Single substitutions in a minibinder against an actinomycete universal stress protein

The target is a universal stress protein family member from Actinomycetes. Its binding site comprises a strand near the C-terminus and the neighbouring helices and loops.

Target sequence: MTVCVGYVRTGEGRAALGFAIRECTVRSDQLLVVVTEEVAATAEFAADLALAEASLRQRGVEVRTVGSDNNAASELIDLSYEDTTDLLVIGLRRRSPAGKLVMGSTSQQVLLAAGCPVTAVKAPVQPART

Starting binder, 72 residues: GINIYLIEQKGDTYYLEVKANGEIYYGTIDFKNLFVAVESPDENYTQFNQIRDKSDDEIISIIKEFVRMFQR

All structures and effects described here come from comparing computed models of the complex, and none is measured. Each round makes one substitution in the baseline, the best binder so far.

At the start, the binder's fifth strand pairs with the target's strand, with backbone hydrogen bonds joining binder N44, T46 and F48 to target K122, A120 and V118, respectively.

Round 1 substitutes Q to R at position 50, in the loop after the fifth strand, where glutamine hydrogen-bonds to the backbone of target A114. The variant is predicted to bind more loosely than the baseline. Arginine bonds to target Y81 and rests against A113, which apparently does not make up for the lost bond. Glutamine stays.

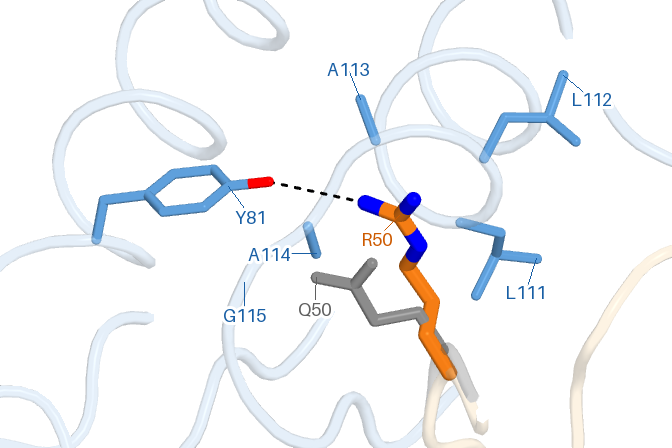
Q to R at position 50, with the old side chain gray, the new one orange and target residues, including Y81, A113 and A114, blue. The close-ups each come from a single predicted structure, whose polar contacts are dashed; the description keeps to bonds found in a majority of the models.

Round 2 substitutes F to W at position 35, a fourth-strand residue that grazes target L112. The change is predicted to weaken binding. Tryptophan finds no lasting contact with the target, so its extra bulk seems to offer nothing, and phenylalanine is retained.

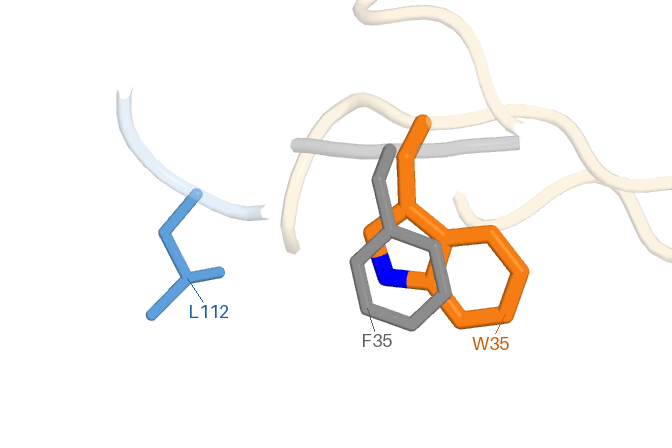
F to W at position 35, beside target L112.

Round 3 substitutes N to E at position 44, where asparagine hydrogen-bonds to target R94 and pairs with the backbone of K122. The substitution is computed to enhance affinity greatly and enters the baseline. Glutamate lies against target V121 and K122 and bonds to the K122 backbone, while the backbone of binder D42 also bonds to K122.

The binder shifts, so that its Y45 pairs with target A120 and moves from target F19 to L111, and its E39 and E43 lose their bonds to K122. Because glutamate forms no salt bridge, the gain probably reflects this new strand alignment more than the added charge.

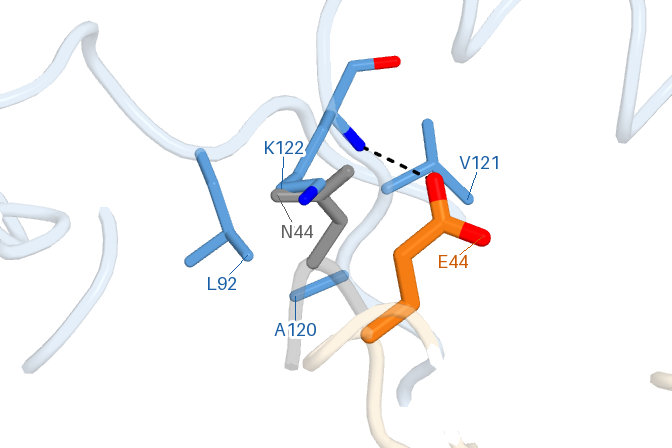
N to E at position 44, near target V121 and K122, with the old binder overlaid on the new pose.

Round 4 substitutes Q to R at position 50 in this baseline, where glutamine lies against target G115. This is likely a major setback. The model cannot place the variant with confidence, so its contacts offer no explanation.

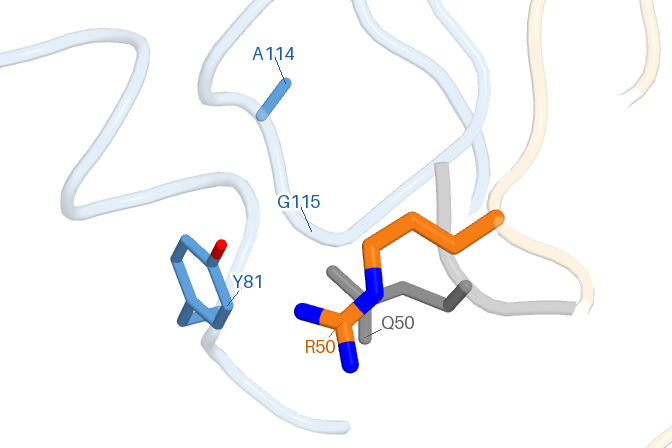
Q to R at position 50, near target Y81, A114 and G115, with the variant overlaid on the earlier pose.

Round 5 substitutes F to Y at position 48, whose ring now rests on target C116 and P117. The modelled complex is much less stable. Tyrosine contacts target L111 and A120 and pairs with V118, as phenylalanine did at the start. The hydroxyl may suit the C116 and P117 surface poorly, favoring the earlier alignment. A new salt bridge from binder E44 to target R94 evidently does not compensate.

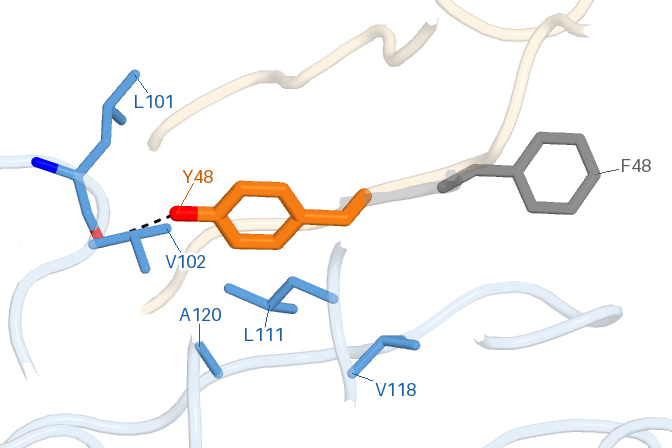
F to Y at position 48, overlaid near target L111, V118 and A120.

Round 6 substitutes F to W at position 66, where the binder's helix meets target P117. Predicted binding is far looser than in the baseline. Tryptophan still touches P117, but the binder moves and its D42 loses the bond to target K122. The larger ring may not fit without displacing the strand.

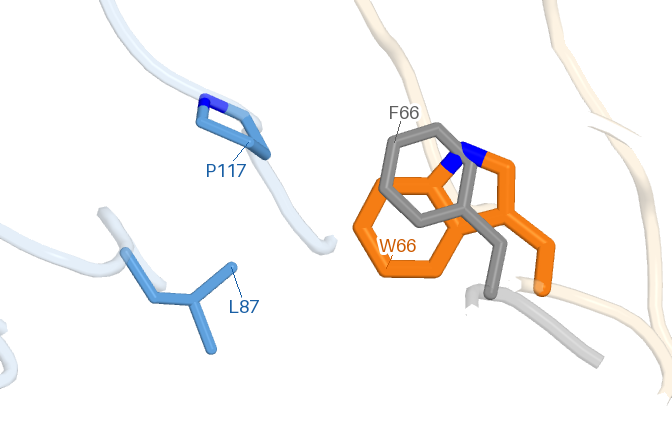
F to W at position 66, beside target L87 and P117.

Round 7 substitutes F to P at position 70, a helix residue lying against target F19 and T119. This makes computed binding much weaker. Proline only brushes target E23, and binder D42 and E44 lose their hydrogen bonds to target K122. Loss of aromatic packing is a likely cause, perhaps compounded by proline's tendency to disrupt helices.

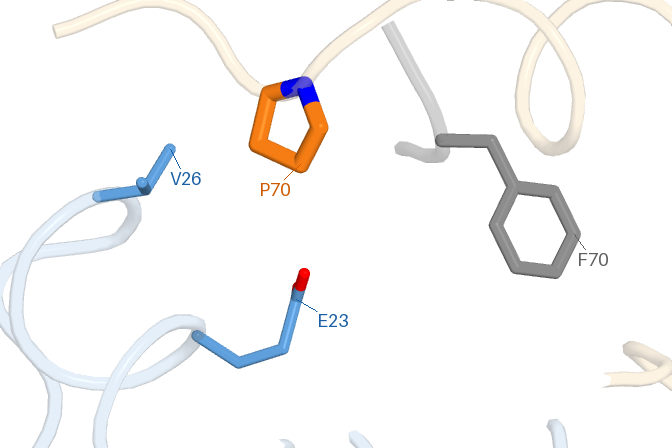
F to P at position 70, overlaid near target E23 and V26.

Round 8 substitutes N to V at position 49, a loop residue that hydrogen-bonds to the backbone of target L111, L112 and A114. The predicted effect is a large reduction in affinity. The pose changes and valine settles on target P117. Its side chain cannot form hydrogen bonds, which probably leaves the loop unanchored.

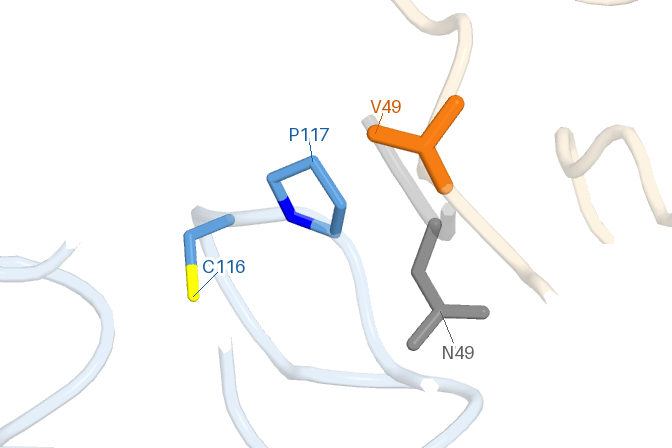
N to V at position 49, overlaid near target C116 and P117.

Round 9 substitutes E to L at position 43, a fifth-strand residue that forms a salt bridge with target R95. The model indicates a substantial setback. In a shifted pose, leucine bonds to target K122 through its backbone, and binder Y45 returns to target F19. The lost charge pair may have helped hold the strand in place.

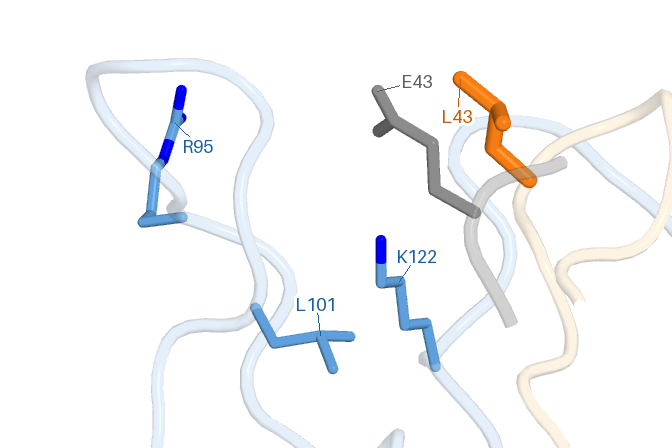
E to L at position 43, beside target R95, L101 and K122.

Round 10 substitutes Q to F at position 47, whose backbone pairs with target V118. The complex is expected to be far less stable. Phenylalanine lies against target F19 and T119, but the binder moves and this residue no longer pairs with V118. The ring may compete with binder F70, which covers the same patch in the baseline.

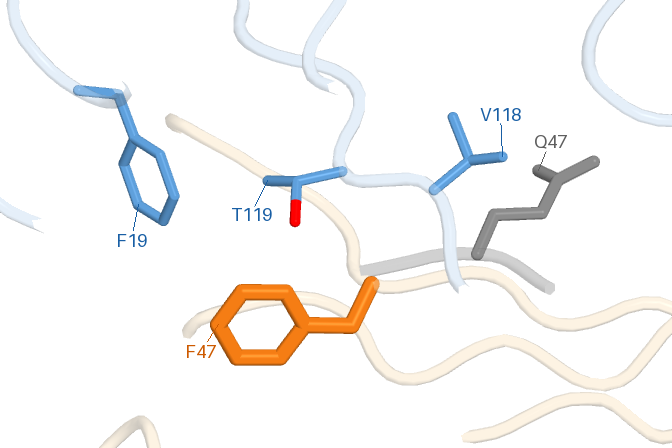
Q to F at position 47, overlaid near target F19, V118 and T119.

Round 11 substitutes Q to M at position 47, placing a flexible nonpolar side chain on the partner of target V118. The variant is modelled as binding much more loosely than the baseline. Methionine touches target T119, while the pose shifts and the pairing is lost. Aromatic bulk therefore seems not to be the only difficulty here.

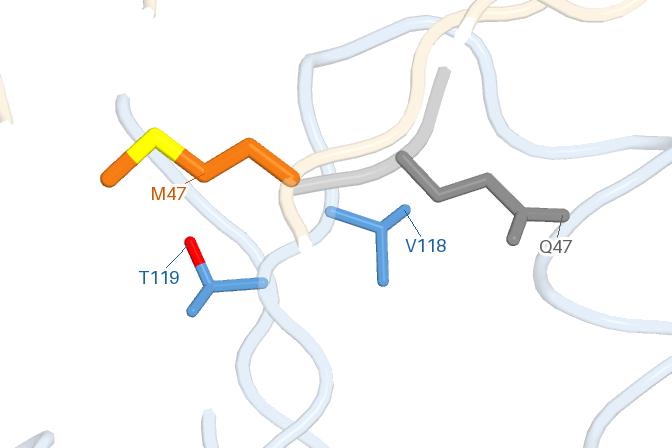
Q to M at position 47, overlaid near target V118 and T119.

Round 12 substitutes Q to D at position 47, putting a short acidic residue opposite target V118. Binding is predicted to become far weaker. Aspartate hydrogen-bonds to target T119 in a displaced pose that lacks the pairing, suggesting that polarity alone cannot replace glutamine.

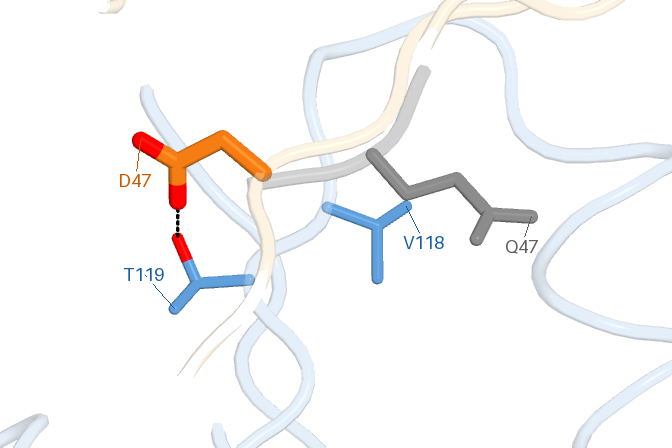
Q to D at position 47, overlaid near target V118 and T119.

Round 13 substitutes Q to I at position 47, giving the partner of target V118 a branched side chain. Computed affinity falls sharply. Isoleucine only skims target P117, V118 and T119, although it generally suits strands. All the replacements here move the binder and cost its D42 the bond to target K122. Glutamine thus appears to support the baseline alignment, though its backbone contact does not explain why.

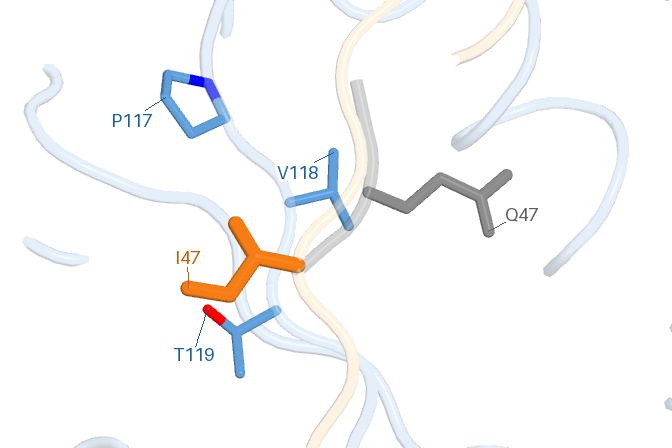
Q to I at position 47, overlaid near target P117, V118 and T119.

Round 14 substitutes F to N at position 48, exchanging the ring on target C116 and P117 for a small amide. This is likely a large step backward. Like tyrosine, asparagine moves to target L111 and pairs with V118. Both add a polar group, so the baseline pose may need a wholly nonpolar side chain here.

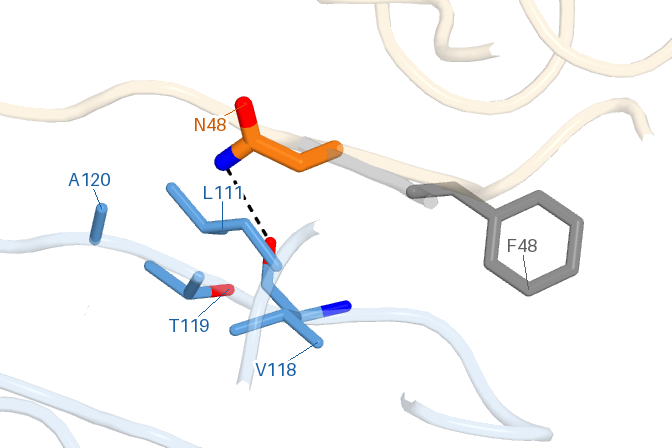
F to N at position 48, overlaid near target L111 and V118.

Round 15 substitutes F to H at position 70, changing the ring that covers target F19 and T119. The predicted complex is much less stable. Histidine instead touches and hydrogen-bonds to target E23, while binder E44 leaves target K122 for F19 and R22. Together with the proline result, this suggests that the F19 patch needs a hydrophobic partner.

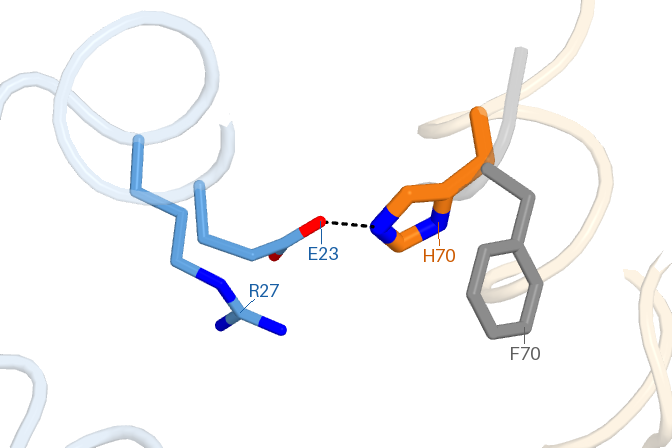
F to H at position 70, overlaid near target E23 and R27.

Round 16 substitutes E to A at position 44, where glutamate lies against target V121 and K122 and bonds to the K122 backbone. The variant is predicted to bind more tightly than the baseline and replaces it. Alanine makes only light contact with target T119 through K122. Binder E39 regains its salt bridge to K122, and the backbones of binder S40 and P41 bond to that lysine in place of D42, although binder F70 loses touch with target T119. A small side chain plausibly lets the preceding turn close around K122.

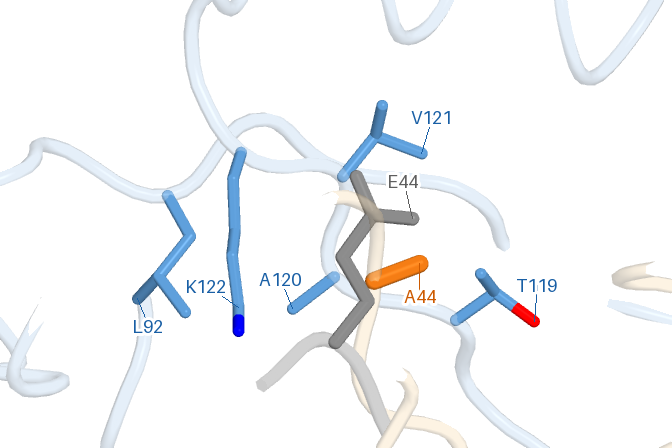
E to A at position 44, beside target L92 and T119 through K122.

Round 17 substitutes A to V at position 44, where alanine lightly touches target T119 through K122. The change weakens modelled binding, so alanine stays. Valine reaches target F19 and binder E43 forms a salt bridge with target K122, but binder E39, S40 and P41 all release that lysine. The added bulk probably disturbs their arrangement.

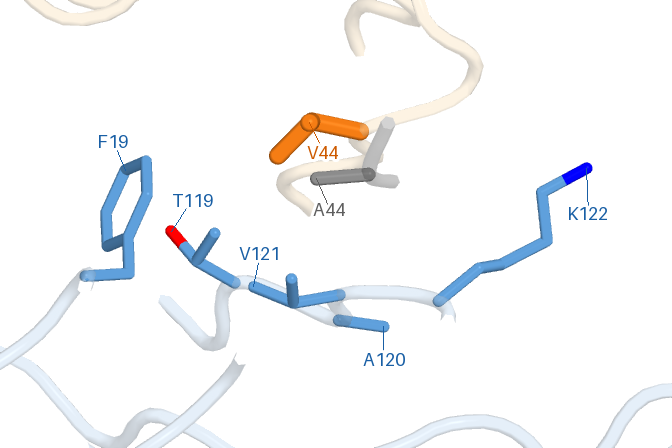
A to V at position 44, beside target F19 and T119 through K122.

The best design overall comes from round 16 and differs from the start only by N to A at position 44. It is predicted to bind far better than the start, and its interface is modelled with confidence.

Final binder: GINIYLIEQKGDTYYLEVKANGEIYYGTIDFKNLFVAVESPDEAYTQFNQIRDKSDDEIISIIKEFVRMFQR

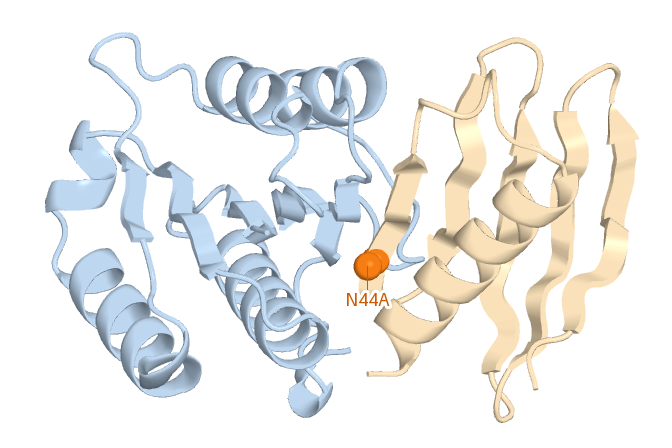
The final complex, with the target pale blue, the binder pale orange and the changed side chain at position 44 as orange spheres.

The predictions favor a binder that extends the target's sheet, with binder E43, Y45 and Q47 pairing with target K122, A120 and V118. Small alanine does best among the residues tried at position 44, with acidic E39 and the adjoining binder backbone engaging target K122. In the rounds run with E44, the models prefer glutamate at 43, glutamine at 47 and 50, and asparagine at 49, whose amide can bond to the target backbone at L111, L112 and A114. They also prefer phenylalanine at 48 and 66, against target P117, and at 70, against target F19. They disfavor arginine at 50, tryptophan at 35 or 66, polar groups at 48, histidine or proline at 70, and nonpolar replacements at 43, 47 or 49. In these models, a new local contact seldom repays disturbing the strand alignment or the bonds around target K122.